Design review of a minibinder against a Megamonas PTS sugar transporter subunit IIA

The target is subunit IIA of a PTS sugar transporter from Megamonas, and the sequence used may cover just one domain of the protein.

Target sequence: MKNLILTSPIPGELIALNKVKDPAFSSGAMGAGCGIVPSEGKVFAPFDAKVEVLFETKHAIGLTGTDGESILIHIGIDTLNGKPFHNLVNQGDTVKKGDLLLTFDIDEIKKAGYDVTTPYLVTNAFDYDEITIKNDDQVILAKSAQKDDEDTKNNNISENNAIDTNSKNLLSVD

The site combines a hydrophobic patch of methionine, phenylalanine and leucine side chains with exposed loop backbone and nearby acidic residues. The binder is a helical miniprotein of 76 residues.

Starting design: MSEEEKEKANRELGNLNLKIQRRRLKKIKTEEELEELKKIYTEAAELEPFKDIKKQMIKMLEDAKEEVKEYKKANQ

Computed backbone of the complex, before any changes:
């Protein structure tokens, strides 16, 4: 299984998840990740991805990639009231790394009294042995314990042991 | 109107968490792993976005306990 290096989808600074002021995220209940303190109100695709879910309120977007990436980006804390979120993509779309997905207005969100801190979660963190946030490098690392042995030995071609993306897409179940 | 959107967003987050946890629980093969997740889910089920899925989470935890027992017997 490949290790993942996940870059930030939003210009800003990664902070520890336990600094996010919402226990729905900071408790780890939805999985491992971090927070982003945005410097610009722009969400870019961090990898070539499918838009697996786009919340009807447009403030949260889930992405899956072909290398096992599965993430959720939740803009702001305490549910924003349909205010300044503009989606440039729709649920089900395929996007390329670097594509602009959503825009939001940091100043308007703050003036409305909301925290713009943005949870950035690895929704399939349980598929990996370790999730580490590298604040200095501004990345999330997702590591497999057996990258040199089990992942490369008898299945070097890596047909991905019949991992079907339809049944493994956590964000599109039911 | 704005409170309705907040409730809808909370429901969407709760439903997404249920999907994530359903998949996580299918991968658990040991009682130790299950016990660790039970602690997390028990606390999380009281959080605002997750209150409405509490019964389903409890049911999934009980189903996973039986599957772990059956897996253990099958691999003796």
């Amino acid at each position: 299984m490949k290790n993942l290096i996940l870059t930030s989808p939003i210009p800003g600074e990664l902070i520890a998840l336990n600094k996010v002021k919402d226990p729905a995220f900071s408790s780890g209940a939805m999985g491992a990740g971090c927070g982003i303190v945005p410097s610009e109100g722009k969400v870019f695709a961090p990898f070539d991805a499918k838009v697996e879910v786009l919340f009807e309120t447009k403030h949260a977007i889930g992405l899956t990639g072909t290398d096992g990436e599965s993430i959720l980006i939740h803009i702001g804390i305490d549910t924003l009231n349909g205010k300044p979120f503009h989606n440039l993509v729709n649920q089900g779309d395929t996007v390329k790394k670097g594509d602009l997905l959503l825009t939001f207005d940091i100043d308007e969100i703050k003036k409305a009294g909301y925290d713009v801190t943005t949870p950035y979660l690895v929704t399939n963190a349980f598929d990996y042995d370790e999730i580490t946030i590298k604040n200095d490098d501004q990345v999330i690392l997702a590591k497999s314990a057996q990258k040199d042995d089990e992942d490369t030995k008898n299945n070097n071609i890596s047909e991905n042991n019949a991992i079907d993306t339809n049944s493994k897409n956590l964000l599109s179940v039911d | 109107m704005s409170e309705e959107e907040k409730e809808k967003a909370n429901r969407e987050l709760g439903n997404l968490n249920l999907k994530i946890q359903r998949r996580r629980l299918k991968k658990i093969k040991t009682e130790e792993e299950l016990e660790e997740l039970k602690k997390i889910y028990t606390e999380a089920a009281e959080l605002e976005p997750f209150k409405d899925i509490k019964k389903q989470m409890i049911k999934m935890l009980e189903d996973a306990k039986e599957e772990v027992k059956e897996y253990k017997k099958a691999n003796q």

All structures and binding effects described here are computed, and none has been measured.

At the start, the binder's first helix runs across the site, from target Glu56 and Thr79, over Phe25, Met30, Phe55 and Leu72, to Phe126 and Asp127. A binder loop carrying Leu47, Pro49 and Phe50 rests against target Pro23, Ala24 and Met30. Each step modifies the working design, meaning the best so far, and is compared with it.

The first step, A9V in the first helix, is predicted to bind worse. Binder Ala9 only grazes target Phe55, Thr57 and His59, whereas valine presses against Thr57 and His59. The added contact brings no benefit, perhaps because a larger side chain keeps this part of the helix from settling against the target. Alanine stays.

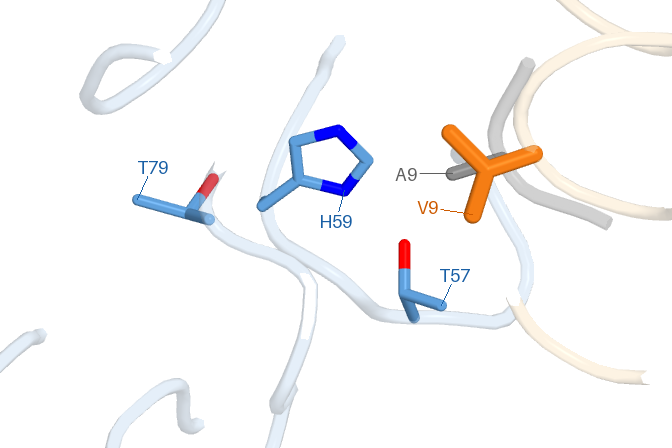
A9V beside target Thr57, His59 and Thr79, with the old side chain in gray, the new one in orange and target residues in blue. These views use one predicted model apiece and draw its polar contacts as dashes; the description keeps to bonds found in a majority of the models.

Q21M, further along the same helix, leaves predicted binding about the same. Binder Gln21 hydrogen-bonds to the backbone of target Ala29, while methionine finds no lasting partner. Elsewhere, binder Arg24 and Tyr41 gain hydrogen bonds to the backbone of target Gly28 and Ala29, respectively, and binder Phe50 loses its packing. The gains and losses may cancel, and the change is not kept.

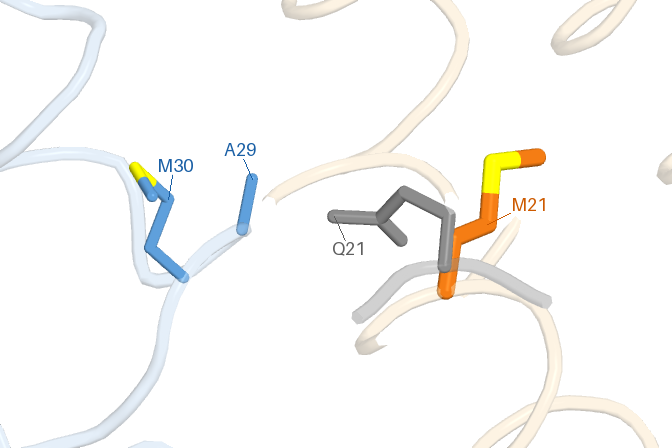
Q21M with target Ala29 and Met30.

With R23W, I40V and L47M together, the design is predicted to bind far worse. Beforehand, binder Arg23 in the first helix lies against target Phe126 and forms a salt bridge with Asp127, Ile40 in the second helix brushes target Ala29, and Leu47 in the loop meets target Pro23. The variant cannot be placed reliably on the target. Tryptophan cannot supply the salt bridge, but any of the changes could be responsible, and all are dropped.

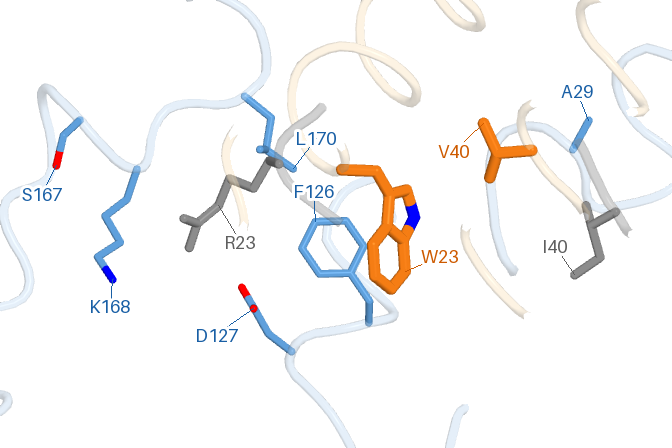
R23W and I40V, with the variant laid onto the earlier pose, near target Ala29, Phe126 and Asp127.

L13M makes no appreciable difference to predicted binding. Binder Leu13 points from the first helix into the patch formed by target Phe25, Met30 and Phe55, and methionine reaches the same residues. A flexible hydrophobic side chain of similar volume seems able to do the same job. The working design retains leucine.

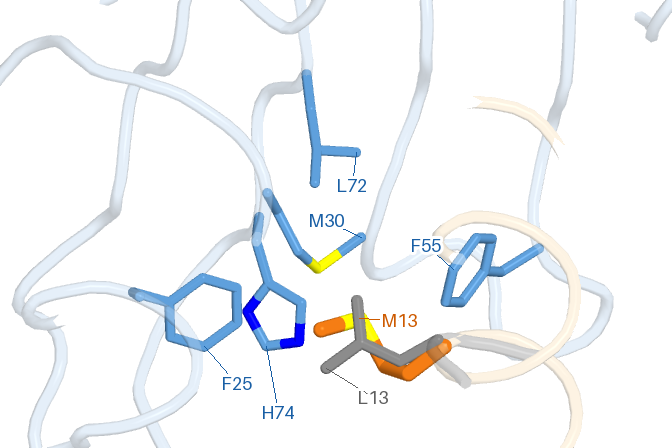
L13M among target Phe25, Met30, Phe55, Leu72 and His74.

The loop change F50I is predicted to bind far worse and is discarded. Binder Phe50 covers target Ala24 and Met30, and with isoleucine no dependable bound structure emerges. Aromatic rings pair well with methionine, and a shorter, branched side chain may fail to span this surface or to support the loop's shape.

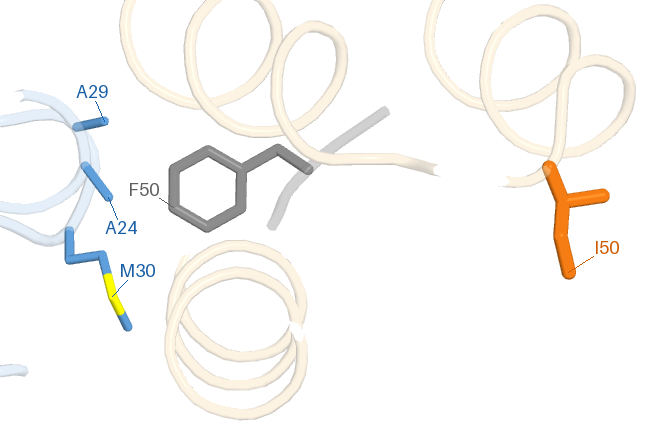
F50I, with the variant overlaid on the earlier pose, beside target Ala24, Ala29 and Met30.

The next step combines A9L, L16F and N17D in the first helix, and the result is predicted to bind worse. The binder shifts, with Leu9 reaching target His59 and Asp78. Binder Leu16 had contacted target Met30, Phe55 and Leu72; phenylalanine gives up Met30 and adds Val53, Gly62 and Thr123. Binder Asp17 only skims the Met30 that Asn17 rested on, and Gln21 loses its hydrogen bond. Extra bulk may displace the helix, and a charge may be unwelcome beside methionine, but these effects cannot be separated. None of the changes is kept.

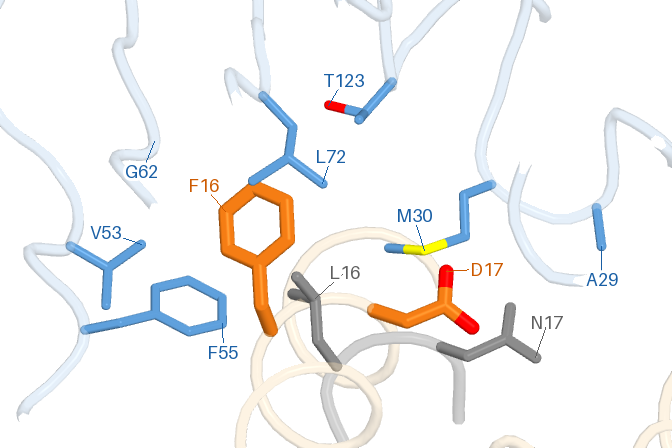
L16F and N17D with target Ala29, Met30, Val53, Phe55, Gly62, Leu72 and Thr123.

Predicted binding is essentially unchanged by G14A. Neither glycine nor alanine at this first-helix position holds a contact with the target. Alanine generally favors a helix more than glycine does, but no advantage shows here, so the starting sequence remains the working design.

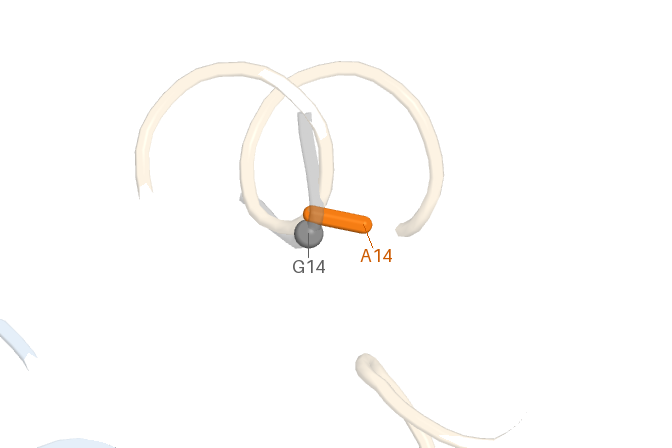
G14A, with no target residue near enough to be drawn.

Made together, S2T, A9G and R24H give a design predicted to bind better. Binder position 2, in the N-terminal loop, has no stable target contact before or after. Gly9 lightly touches target Phe55 and Leu80, and His24 lies against target Phe126 as arginine did. The pose shifts, and binder Asn17 takes over from Gln21 in hydrogen-bonding to the backbone of target Ala29. Binder Ile20 also gains target Met30, although it did so in earlier steps without benefit. Glycine may give the helix room to settle, which would fit the setbacks with valine and leucine at position 9, but no change is isolated. All three enter the working design.

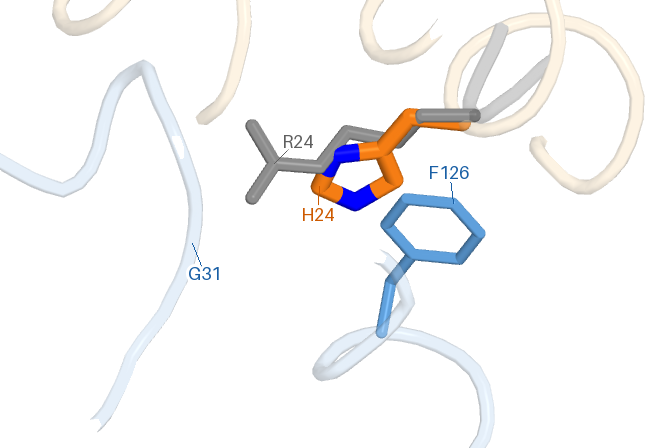
R24H beside target Gly31 and Phe126.

R23M is predicted to bind far worse than this new working design. Binder Arg23 now leans on target Phe126 without a steady salt bridge to Asp127, and the methionine variant has no trustworthy placement. A broken salt bridge therefore does not explain the result. Positive charge near Asp127 may still matter at longer range, which would also fit the step containing R23W. Arginine stays.

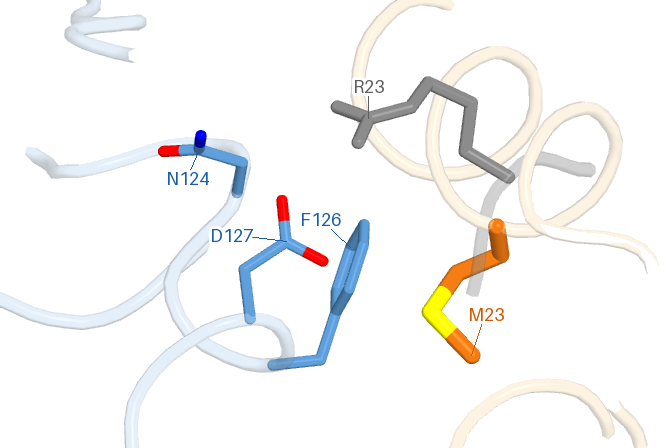
R23M, with the variant laid onto the earlier pose, near target Asn124, Phe126 and Asp127.

After K8L, early in the first helix, the design is predicted to bind better. Binder Lys8 lay against target Glu56 and formed a salt bridge with it; leucine keeps the packing and gives up the charge pair. The contacts alone do not explain the gain. An exposed salt bridge is often worth little, and leucine may steady the helix while still covering the nonpolar part of the glutamate. K8L is carried forward.

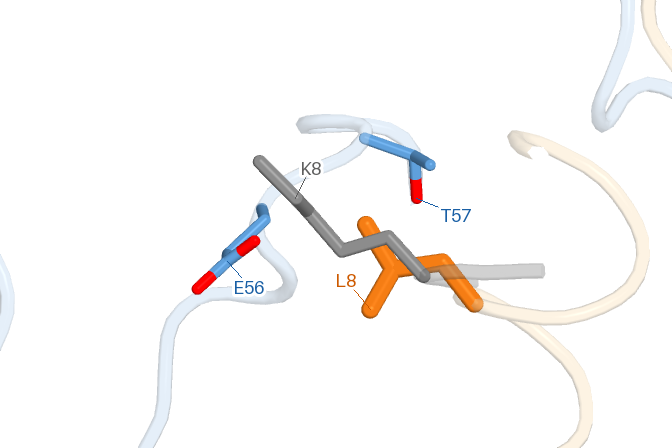
K8L next to target Glu56 and Thr57.

L16I produces a large drop in predicted binding. Binder Leu16 sits against target Met30 and Leu72 in the middle of the interface, and the isoleucine variant settles into no convincing pose. The two side chains have the same size and similar hydrophobicity, so shape is the likely issue: isoleucine branches next to the backbone and may fit poorly here. Leucine is retained.

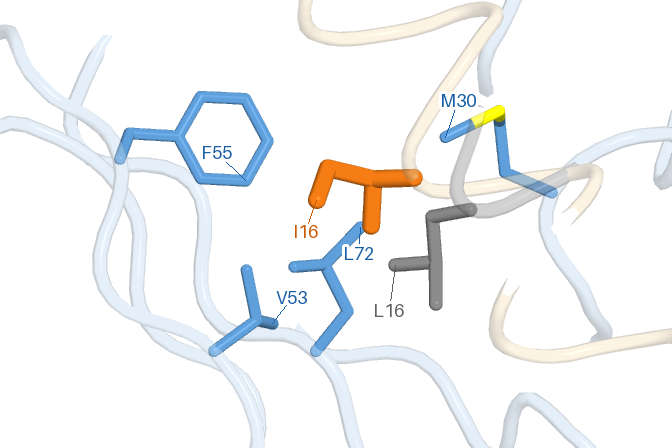
L16I among target Met30, Val53, Phe55 and Leu72.

With L13V, the design is predicted to bind far worse, and the change is dropped. Binder Leu13 still spans target Phe25, Met30 and Phe55, while the variant's position on the target is uncertain. Since methionine was tolerated, valine is probably too short to fill this space, and its lower helix propensity may add to the cost.

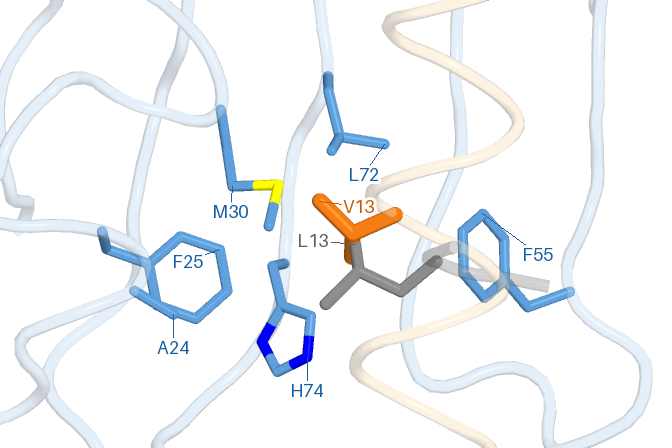
L13V with target Ala24, Phe25, Met30, Phe55, Leu72 and His74.

The combination of N10S, L13F and L47Y is predicted to bind far worse. In the working design, binder Asn10 in the first helix grazes target Leu80, Leu13 occupies the hydrophobic patch, and Leu47 covers target Pro23 and Ala24. No reliable complex is available to show the new contacts. A rigid ring may overfill the space at position 13, though the other changes could also contribute. The set is rejected.

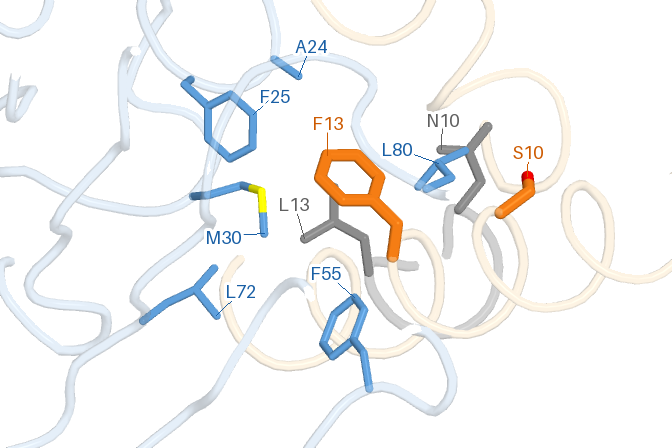
L13F and N10S near target Phe25, Met30, Phe55, Leu72 and Leu80.

T2R, E12F and I40Y come next, and predicted binding is far worse. Binder Thr2 has no regular partner, but Glu12 rests on target Phe55 and Glu56 and hydrogen-bonds to the Glu56 backbone, and binder Ile40 now sits against target Ala29. The variant has no well-defined pose. Phenylalanine's side chain cannot make that hydrogen bond, and tyrosine may crowd the target loop around Ala29. Either could matter, and the working design stays as it is.

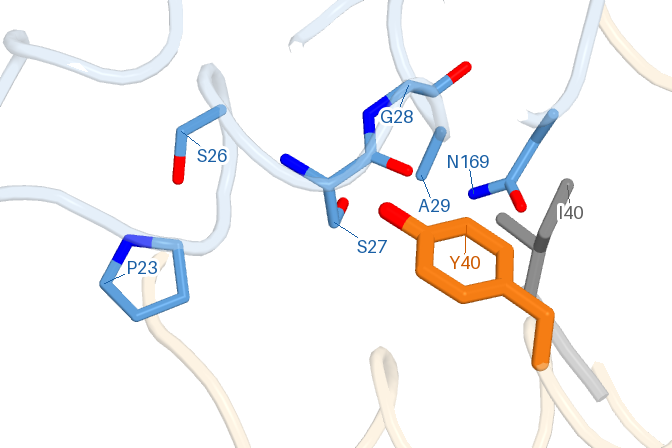
I40Y, with the variant overlaid on the earlier pose, beside target Pro23, Ser26, Ser27, Gly28 and Ala29.

A design carrying N17L, L37A and Q56E is predicted to bind better. Binder Asn17 contacted target Met30, and leucine covers both Ala29 and Met30, extending the first helix's hydrophobic face over a nonpolar stretch of the target. Binder positions 37 and 56, in the second and third helices, make no sustained target contact in either version. N17L is the most plausible contributor, but the others could act through the binder's fold or charge. All three are carried forward.

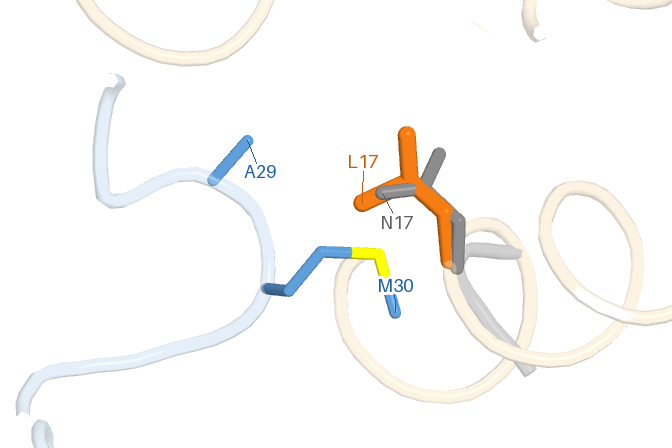
N17L beside target Ala29 and Met30.

Adding L13M, L17W and E32H makes predicted binding worse. Binder Met13 keeps leucine's partners, and position 32 in the second helix stays out of the interface. Trp17 retains target Met30 and trades packing against Ala29 for a hydrogen bond to its backbone. Around it, binder Ile20 loses target Met30, Ile40 loses Ala29 and Phe50 loses Ala24, which binder Pro49 picks up. Because L13M alone was neutral in an earlier background, the bulky tryptophan is the likeliest cause, perhaps by wedging its neighbors away. The changes are not kept.

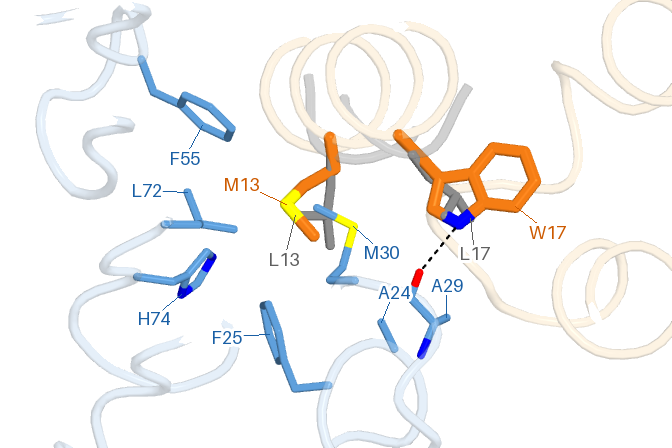
L13M and L17W with target Ala24, Phe25, Ala29, Met30 and Phe55.

E12Y is predicted to bind worse. Binder Glu12 sits close to the like charge of target Glu56, but it also packs against that residue and hydrogen-bonds to its backbone. Tyrosine removes the repulsion and keeps only the contact with target Phe55. The hydrogen bond and packing appear to outweigh the unfavorable charge, so glutamate stays.

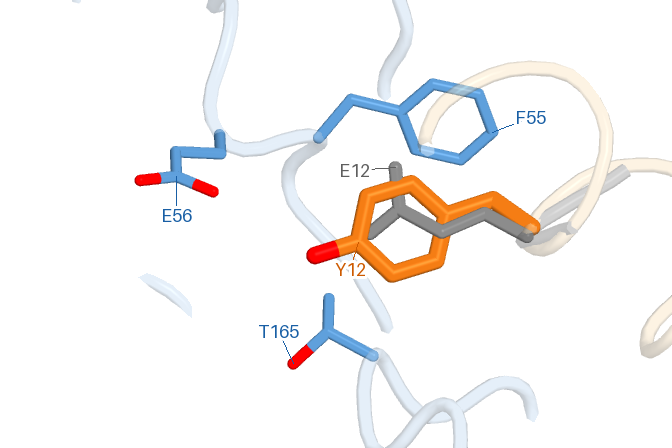
E12Y, with the old binder laid onto the new pose, near target Phe55, Glu56 and Thr165.

The best design overall carries S2T, K8L, A9G, N17L, R24H, L37A and Q56E. It is predicted to bind far better than the start, and its interface is modelled with confidence.

Final design: MTEEEKELGNRELGNLLLKIQRRHLKKIKTEEELEEAKKIYTEAAELEPFKDIKKEMIKMLEDAKEEVKEYKKANQ

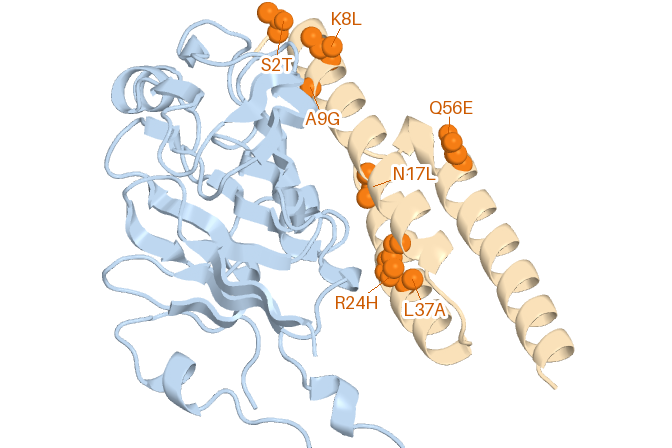
The final complex, with the target in pale blue, the binder in pale orange and side chains that differ from the start as orange spheres.

The predictions favor a helix that presents medium-sized aliphatic side chains around target Met30. Binder Leu13 meets target Phe25, Met30 and Phe55, Leu16 meets Met30 and Leu72, Leu17 covers Ala29 and Met30, and Ile20 links Met30 to Thr123. Position 13 also accepts methionine. From the side, binder Phe50 lays an aromatic ring over target Ala24 and Met30, with Leu47 on target Pro23 and Ile40 on target Ala29.

Around this core, the predictions favor keeping binder Glu12 for its hydrogen bond to the backbone of target Glu56, and Lys27 for its salt bridge to target Asp127, with His24 and Lys27 against target Phe126. They also prefer arginine at binder position 23 and leucine over lysine at 8, although neither holds a steady contact in the final model, and they suggest keeping position 9 small.

The changes to avoid are beta-branched replacements at binder positions 9, 13, 16 and 50, and an aromatic ring at 12. Large aromatics at 13, 16, 17, 23, 40 and 47 also accompany worse predicted binding, but were tried only alongside other changes. At this site, a side chain's shape appears to count for more than added bulk or extra contacts.